Researcher: A loop aspartate stands out at this site, a negative charge beside a largely hydrophobic strand. The target is a putative CBS domain-containing protein from Rhodospirillales, possibly just one domain of it.

Target sequence: MKVSKFLKLHGMLLLTMHPDFTLAEAARRFAQPVGSRKFSLAVVTDVDDHVLGVLSLGDIAHALGKYEEKAAHMLVRDVMTTAITSCGVDDDLEDVLKRMAGTGIRHMPVLEGGKLSGLVARRDALEFLYQQASLDVAHLTDWLFRSDARY

Starting minibinder, 77 residues: MSFLELWRKIRKVPKKKGRTISRGAYRRPDGSYVAFQIYDDNKKPVAVKAVMDEDGENVTVEEIDDKEAISELVSKV

The two are predicted to dock like this:
């Protein structure tokens, strides 16, 4: 299944930030998301949706430990991870999951034409594929017990 | 039309003050698609929501500035 089809069927919700946010602003976005949804990762983009990096709550915590009160005024660009791994909308979802497993990456930005188009969370993708496998088993069970089956 | 195409149509709406803070998309039980972007507009979140039917032929766009309506929208994902 293509990543684009997975995103279409599962839906997506992602947090984005500008690299010029202060860490205080970034922390507020993580602490007070819109609605009840909590985020552990933000994708850092410019105004044209080019992906510049990713920021995690761990990155903010590390900055606080290292720089103490100065951390709140640091910029997202100064703390974010820039060596990121991404995937394309036409990539195979299972291949993406294999890459995530091999690298320990739990979230992978999705690009289309070099711009941010979505996010694959490893847990969501695994749960989605598990649900699809369970439906396939149910359909096979119905086929096996139909009255017209010979074997 | 895909979520990605629907999301791109939302981007044609004039920029709001502040920066985009989240994006979401989901499929309704009737097969229609919803995509949205949420902006920080001077301390208040504002969402732009687009709805497209299953065939991608009818697209409606609305702006939502009610906090409870935005929370409900996010809960659908």
């Amino acid at each position: 299944m293509k990543v684009s089809k997975f995103l279409k069927l599962h839906g997506m919700l992602l947090l984005t930030m500008h690299p010029d946010f202060t860490l205080a602003e970034a922390a507020r976005r993580f602490a007070q998301p819109v609605g009840s949804r909590k985020f552990s990762l933000a994708v850092v983009t410019d105004v044209d949706d080019h992906v510049l990096g990713v920021l995690s709550l761990g990155d903010i915590a590390h900055a606080l430990g290292k720089y103490e009160e100065k951390a709140a005024h640091m910029l997202v660009r100064d703390v974010m991870t820039t060596a990121i791994t991404s995937c394309g909308v036409d990539d195979d979802l299972e291949d993406v999951l294999k890459r995530m497993a091999g690298t320990g990456i739990r979230h992978m930005p999705v690009l289309e034409g070099g711009k941010l188009s979505g996010l694959v969370a490893r847990r969501d993708a695994l749960e989605f594929l598990y649900q699809q496998a369970s439906l396939d088993v149910a359909h096979l069970t119905d086929w096996l017990f139909r009255s017209d089956a010979r074997y | 039309m895909s979520f990605l195409e629907l999301w791109r149509k939302i981007r044609k709406v004039p920029k709001k003050k502040g920066r985009t803070i989240s994006r979401g998309a989901y499929r309704r039980p009737d097969g229609s698609y919803v995509a949205f972007q949420i902006y920080d507009d001077n301390k208040k979140p504002v969402a732009v929501k687009a709805v497209m039917d299953e065939d991608g032929e009818n697209v409606t766009v609305e702006e939502i500035d009610d906090k409870e309506a935005i929370s409900e929208l996010v809960s659908k994902v």

How do they meet?

Modeller: Every structure and outcome here comes from prediction, with no assay behind it. The binder's first strand pairs with the target's strand through backbone hydrogen bonds to Met12, Leu14 and Thr16. Its first helix lies against the target's Lys8, Met12 and Glu112, and its second strand against Leu13, Arg29 and Val34. That aspartate, Asp49, forms salt bridges with the binder's Arg11 and Arg23.

Researcher: I need a binder at least as good as the start. Does Asp40Glu clear that bar?

Modeller: Yes, it is predicted to match it. The longer acid on the second strand keeps the salt bridge to the target's Arg29, though it no longer rests against that side chain. Either length seems to serve. Ties are not carried forward, so the start remains the current lead.

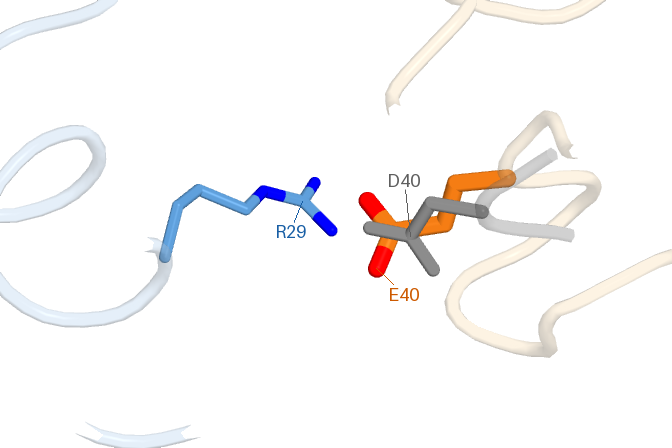
Asp40Glu beside the target's Arg29, with the old side chain gray, the new one orange and target residues blue. Throughout, dashed lines are the polar contacts of just the one model drawn; only those that persist from model to model count as bonds in the text.

Researcher: Does Tyr33Phe hold onto the target as well as before?

Modeller: No, it is predicted to hold less well. Tyr33, on the second strand, leans against the target's Lys8, and the mutant cannot be placed reliably. Only a hydroxyl is removed, which suggests that it matters, but the contacts don't show why.

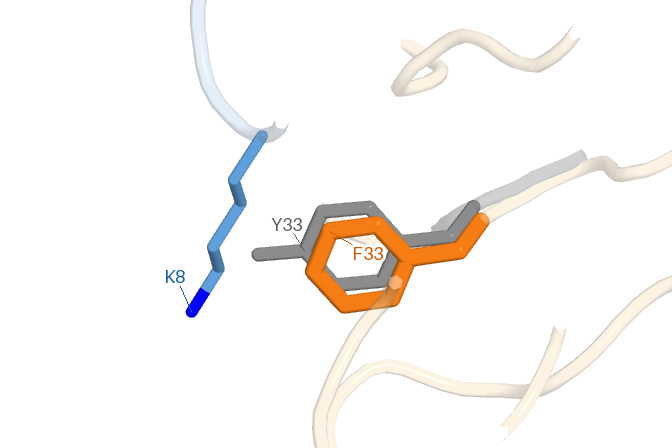
Tyr33Phe and the target's Lys8.

Researcher: Is Thr20Gln a gain or a loss for binding?

Modeller: Seemingly neither, as modelled. Thr20, in the loop before the first strand, has a backbone hydrogen bond with the target's Thr16. Glutamine also hydrogen-bonds to Thr16, so the link survives. The binder's Ser2 picks up a bond to Glu112, with no evident benefit.

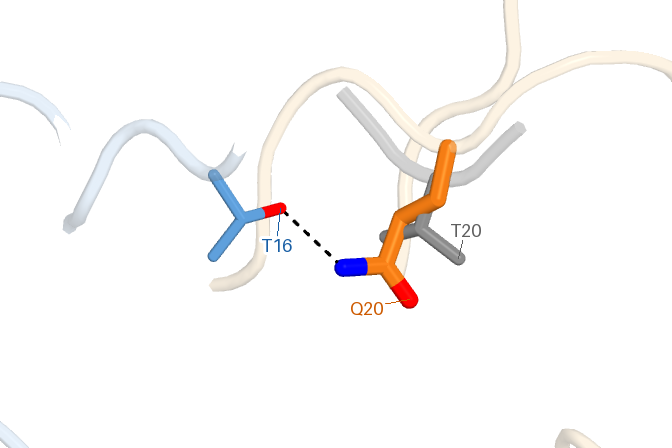
Thr20Gln and the target's Thr16.

Researcher: Does a mutant combining Leu4Arg, Arg11Asn, Arg19Pro and Arg23Met meet the standard of the current lead?

Modeller: Yes, it is predicted to surpass it and becomes the current lead. In the first helix, Leu4 only grazes the target, whereas Arg4 bridges to Asp49 and lies along Glu112 and the like-charged Lys115. Asn11 and Met23 give up the earlier salt bridges to Asp49. Met23 keeps the strand pairing with Leu14 and lays its nonpolar chain over Leu14 and Thr16. In the loop, Pro19 meets the target's Phe21 where arginine met His18, and Ser2 again bonds to Glu112. With these mutations arriving together, none can claim the credit.

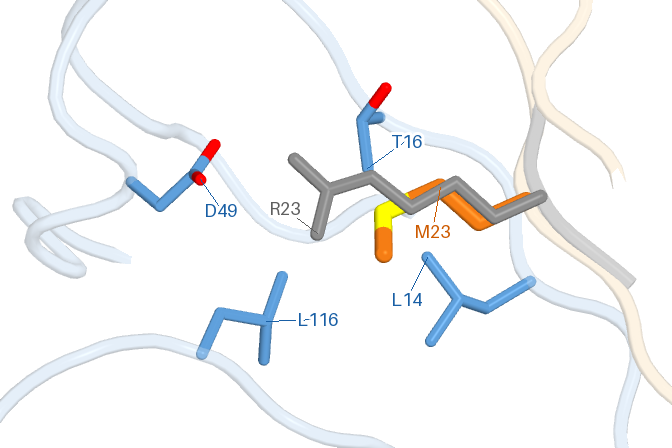
Arg23Met among the target's Leu14, Thr16, Asp49 and Leu116.

Researcher: With the reversal Arg4Leu, is the grip maintained?

Modeller: Yes, the predicted hold is just as good. Leucine loses the Asp49 salt bridge and the approach to Lys115, while keeping its contact and backbone hydrogen bond with the target's Glu112. So the preceding gain apparently doesn't depend on Arg4, although it stays in the current lead.

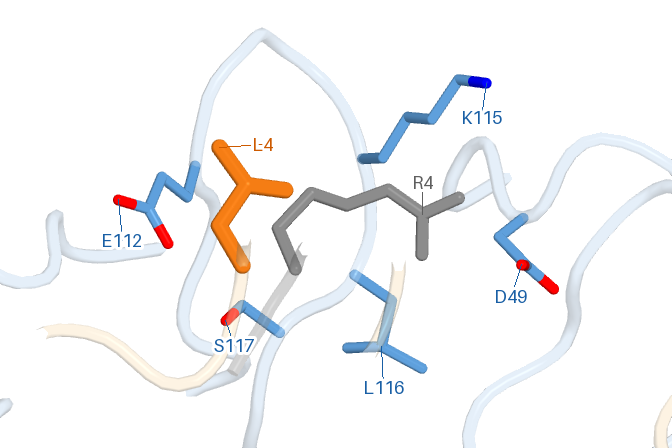
Arg4Leu near the target's Asp49, Glu112 and Lys115.

Researcher: Would you call Arg4Met a gain or a loss?

Modeller: The prediction is a wash. Methionine only rests against the target's Glu112, and the bond from the binder's Ser2 to that residue disappears. Arginine, leucine and methionine all work here, perhaps because each offers a stretch of hydrocarbon to lie along Glu112.

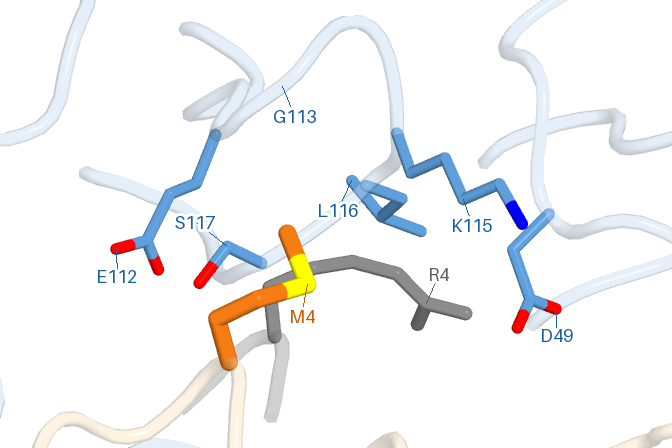
Arg4Met near the target's Asp49, Glu112 and Lys115.

Researcher: Does Val77Ile measure up to the current lead?

Modeller: No, it is predicted to fall short. The binder's last residue sits against the target's Met12 and Leu13. Isoleucine keeps that contact and adds a backbone hydrogen bond to the target's Arg37. The extra bulk may fit poorly, but the contacts themselves don't explain the loss.

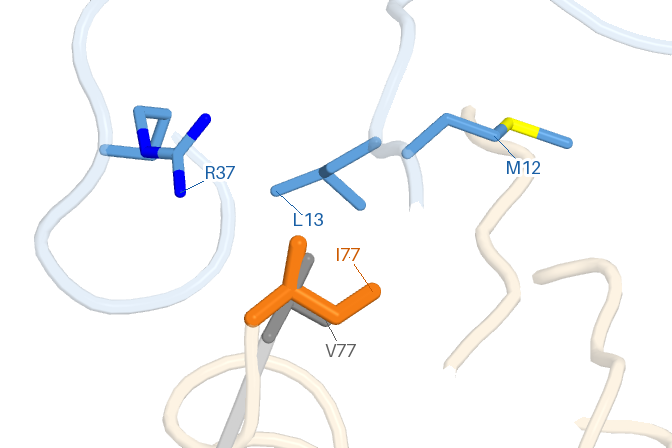
Val77Ile with the target's Met12, Leu13 and Arg37.

Researcher: Does Arg8Asp hold on as well as the current lead?

Modeller: Yes, even better by prediction, and it takes over as the current lead. Arg8, in the first helix, bridges to the target's Glu112 in the starting design but by now has no lasting partner. Aspartate forms a salt bridge with the target's Lys115, so reversing the charge plausibly puts an idle position to use. Elsewhere, the binder's Arg4 bonds to the Leu116 backbone and Ile21 reaches Phe21, while Phe3 leaves Leu7.

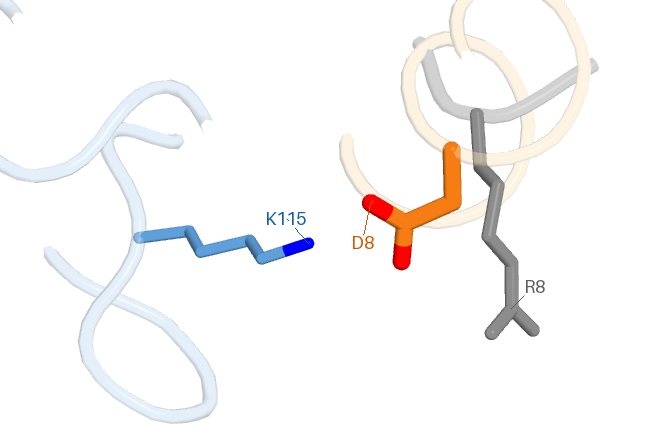
Arg8Asp and the target's Lys115.

Researcher: Does Val77Ala help or hurt binding?

Modeller: Neither, in the prediction. Alanine lets go of the target's Met12, keeps Leu13 and gains the same Arg37 backbone bond as isoleucine. This position seems to tolerate shrinking better than growing.

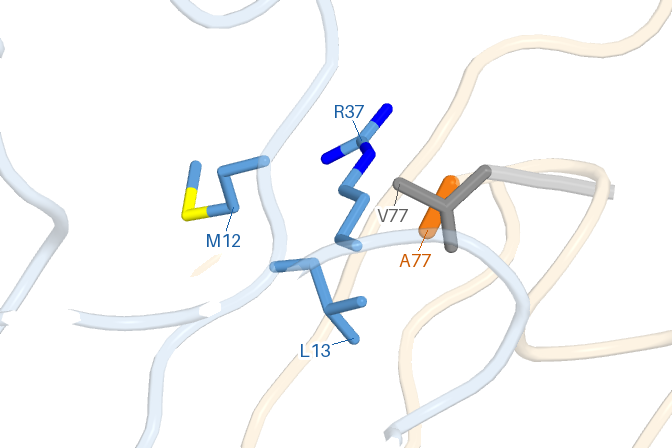
Val77Ala with the target's Met12, Leu13 and Arg37.

Researcher: Is Ala25Glu at least as good as the current lead?

Modeller: No, its predicted binding is weaker. Both residues pair with the backbone of the target's Met12 and touch its side chain. But with glutamate, the binder's Met1, Phe3 and Arg4 lose contacts with Lys8, Met12 and Lys115 respectively, while Ile21 and Met23 add contacts with Thr16 and Leu116. My inference is that a larger, charged group in this nonpolar spot disturbs the binder's N-terminal end.

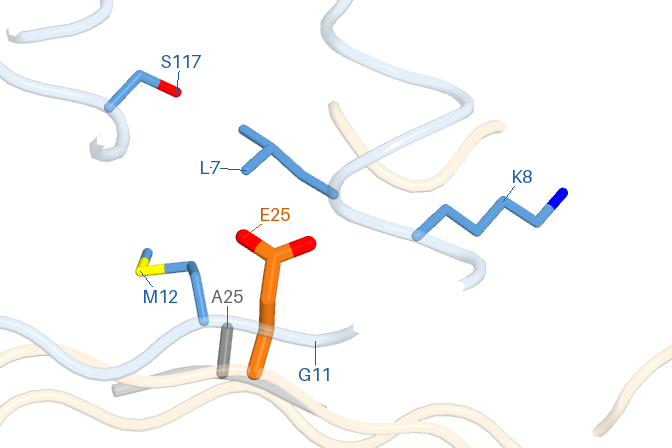
Ala25Glu among the target's Leu7, Lys8, Gly11, Met12 and Ser117.

Researcher: Does Ser22Met keep its hold on the target?

Modeller: Yes, the predicted hold improves, making it the current lead. Ser22, on the first strand, hydrogen-bonds to the backbone of the target's Leu14. Methionine gives that up, keeps the backbone bond to Thr16 and reaches Leu13, Val34 and Phe39, as the binder's Val74 loses touch with Val34. Covering this hydrophobic cluster with a long, flexible side chain is probably worth more than the lost hydrogen bond.

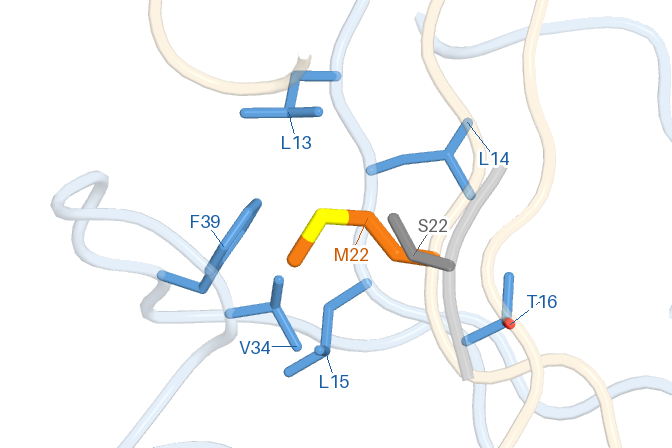
Ser22Met with the target's Leu13, Leu14, Thr16, Val34 and Phe39.

Researcher: Taken together, are Arg4Val, Met23Ser, Gly24Ser and Lys43Phe a gain or a loss?

Modeller: A large predicted loss, and the mutant has no dependable placement on the target. In the current lead, Arg4 contacts the target's Asp49, Glu112 and Lys115, Met23 covers Leu14 and Thr16, Gly24 skims Met12 and Leu13, and the loop residue Lys43 sits near the like-charged Arg28. Stripping nonpolar cover from the paired strand could contribute, but no one mutation can be blamed.

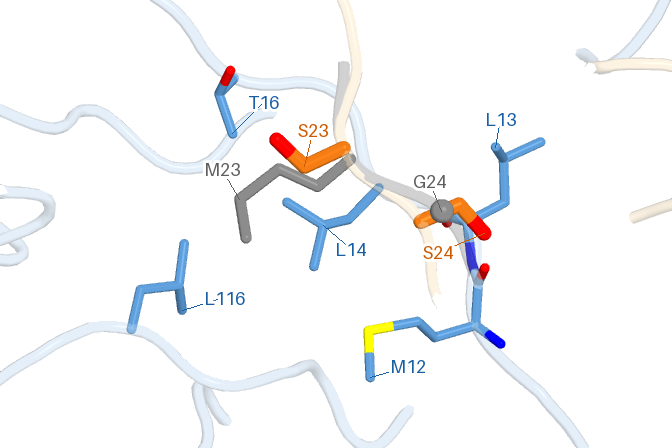
Met23Ser and Gly24Ser, laid onto the earlier design's pose, beside the target's Met12, Leu13, Leu14 and Thr16.

Researcher: Does Ile21Val clear the bar?

Modeller: Yes, it is computed to be level with the current lead. Valine keeps the strand pairing with the target's Thr16 and still touches Phe21 and Arg29, though a further bond to Thr16 drops out. Both side chains are beta-branched and suit a strand, which may explain the tolerance.

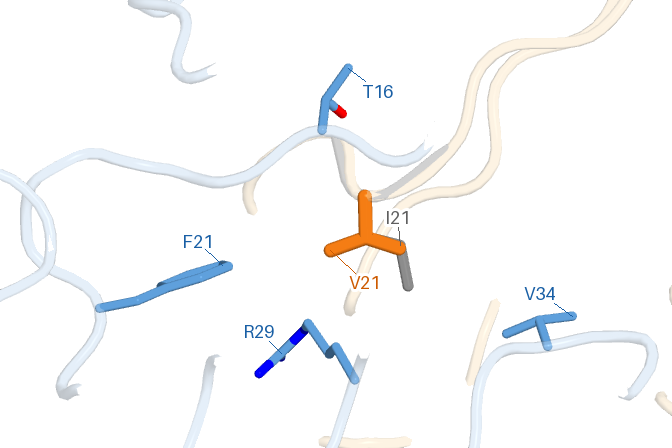
Ile21Val with the target's Thr16, Phe21, Arg29 and Val34.

Researcher: Does the mutant with Pro19Ile, Ile21Leu, Lys43Gln and Val77Phe hold on equally well?

Modeller: No, the modelled hold is weaker. Ile19 keeps proline's contacts with the target's His18 and Phe21. Leu21 retains Thr16 and Arg29 but loses Phe21, and Gln43 removes the like charge near Arg28 without finding a partner. Phe77 still meets Met12 and Leu13, while the binder's Val74 shifts from Leu13 to Val34. Bulk at 77 would fit the earlier isoleucine result, but the cause isn't isolated.

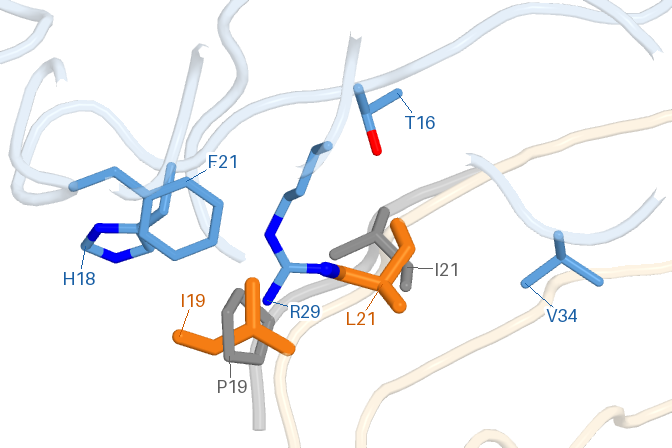
Ile21Leu and Pro19Ile with the target's Thr16, His18, Phe21 and Arg29.

Researcher: Is binding better or worse with Met1Tyr?

Modeller: It is predicted to be about the same. The binder's first residue bonds to the target's Lys8 through its backbone, which tyrosine does equally well. The ring adds no contact.

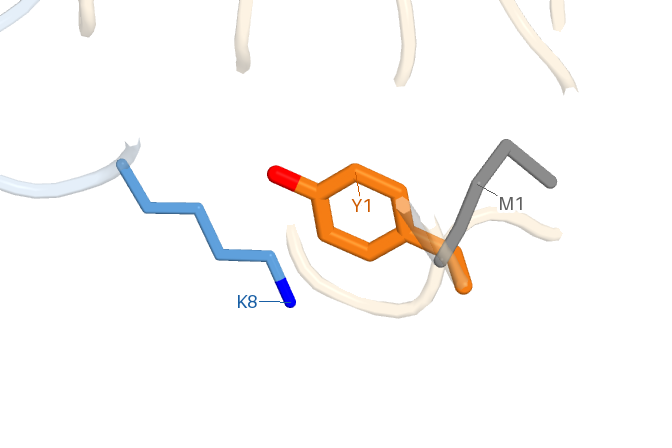
Met1Tyr and the target's Lys8.

Researcher: Does Asn11Glu reach the level of the current lead?

Modeller: Yes, it is expected to match it. Asn11, in the first helix, now hydrogen-bonds to the target's Asp49, and glutamate replaces that bond with a nearby negative charge. That sounds unfavorable, and the contacts don't explain why it costs so little.

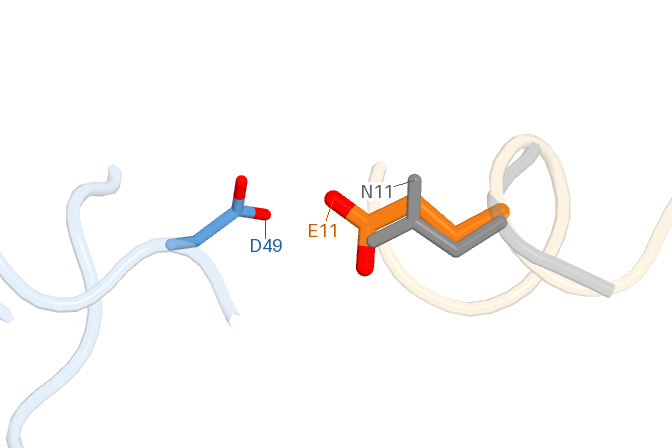
Asn11Glu and the target's Asp49.

Researcher: Is the hold as good with Gly24Val?

Modeller: Yes, just as good in the model. Like glycine, valine on this strand only brushes the target's Met12 and Leu13. The binder's Phe36 and Ile38 lose Leu13 and Val34 respectively, while Val74 and Val77 pick up Val34. The added bulk seems to redistribute the packing without improving it.

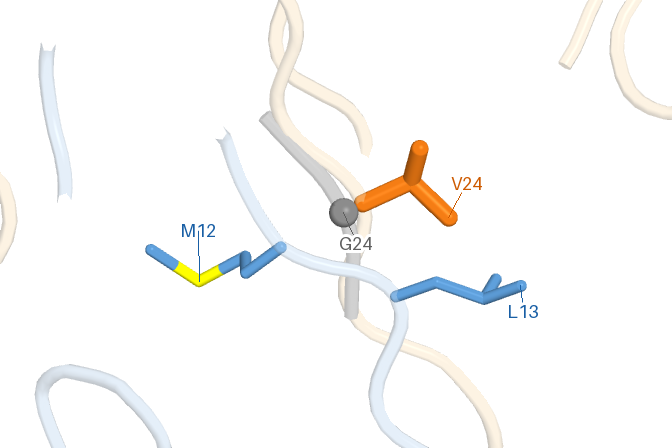
Gly24Val beside the target's Met12 and Leu13.

Researcher: On which side does Thr20Leu fall, gain or loss?

Modeller: Seemingly neither, by prediction. Leucine keeps the backbone bond to the target's Thr16 and also rests against it. With threonine, glutamine and leucine all acceptable, the side chain here appears to matter little.

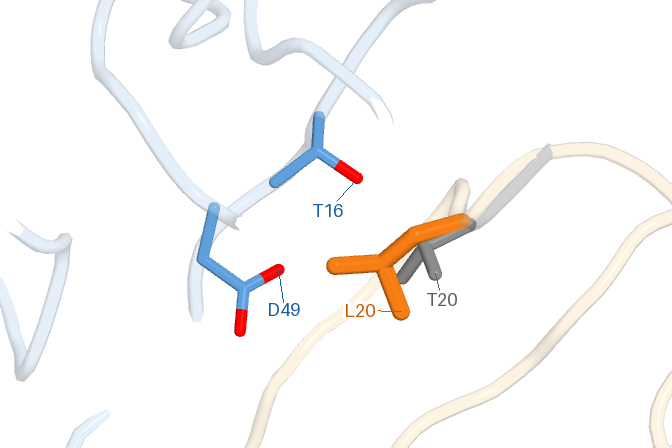
Thr20Leu with the target's Thr16 and Asp49.

Researcher: Does Gln37Lys make the grade?

Modeller: Yes, it is predicted to beat the current lead and replaces it. The binder's Gln37, on the second strand, makes only glancing contact with the target's Asp49, whereas lysine forms a salt bridge. The binder's Lys43 also no longer sits near Arg28. The new charge pair is the likely reason, though the tolerated mutations at 4 and 11 suggest that the value of pairing with Asp49 depends on the position it comes from.

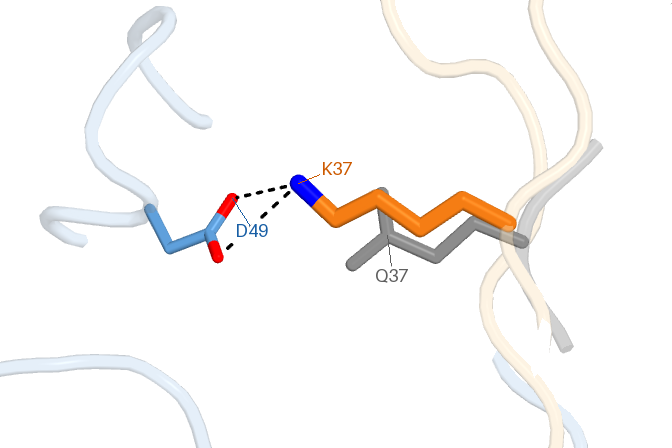
Gln37Lys and the target's Asp49.

Researcher: Which design comes out best overall?

Modeller: That one, carrying Leu4Arg, Arg8Asp, Arg11Asn, Arg19Pro, Ser22Met, Arg23Met and Gln37Lys. It is predicted to bind far better than the start, with a confidently modelled interface.

Final sequence: MSFRELWDKINKVPKKKGPTIMMGAYRRPDGSYVAFKIYDDNKKPVAVKAVMDEDGENVTVEEIDDKEAISELVSKV

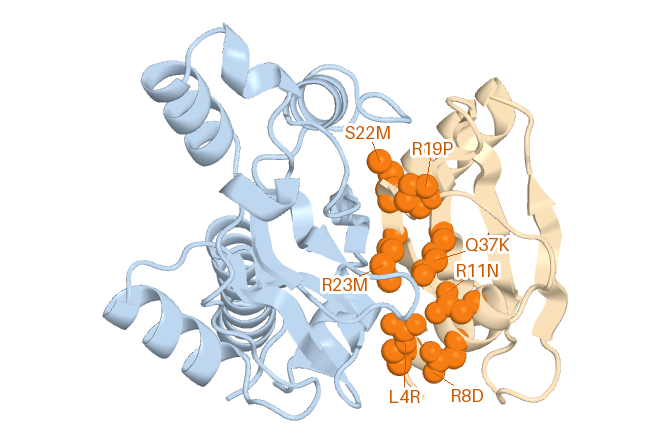
The final complex, with the target pale blue, the binder pale orange and the side chains that differ from the start as orange spheres.

Researcher: So what does this target want from a binder?

Modeller: The predictions favor a strand paired with the target's Met12, Leu14 and Thr16 through binder positions 25, 23 and 21. Along it they favor alanine at 25, a long hydrophobic residue at 22 to cover Leu13, Val34 and Phe39, and isoleucine or valine at 21 against Phe21 and Arg29. Met23 and Pro19 belong to the best design, but their separate contributions are unknown.

Around that core they favor an acid at 8 for the target's Lys115 and lysine at 37 for Asp49, with either acid at 40 for Arg29 and tyrosine kept at 33 against Lys8. Binder positions 1, 4, 11 and 20 accept quite different side chains in single mutations. The predictions argue against removing the Tyr33 hydroxyl, placing glutamate at 25 or going larger than valine at 77.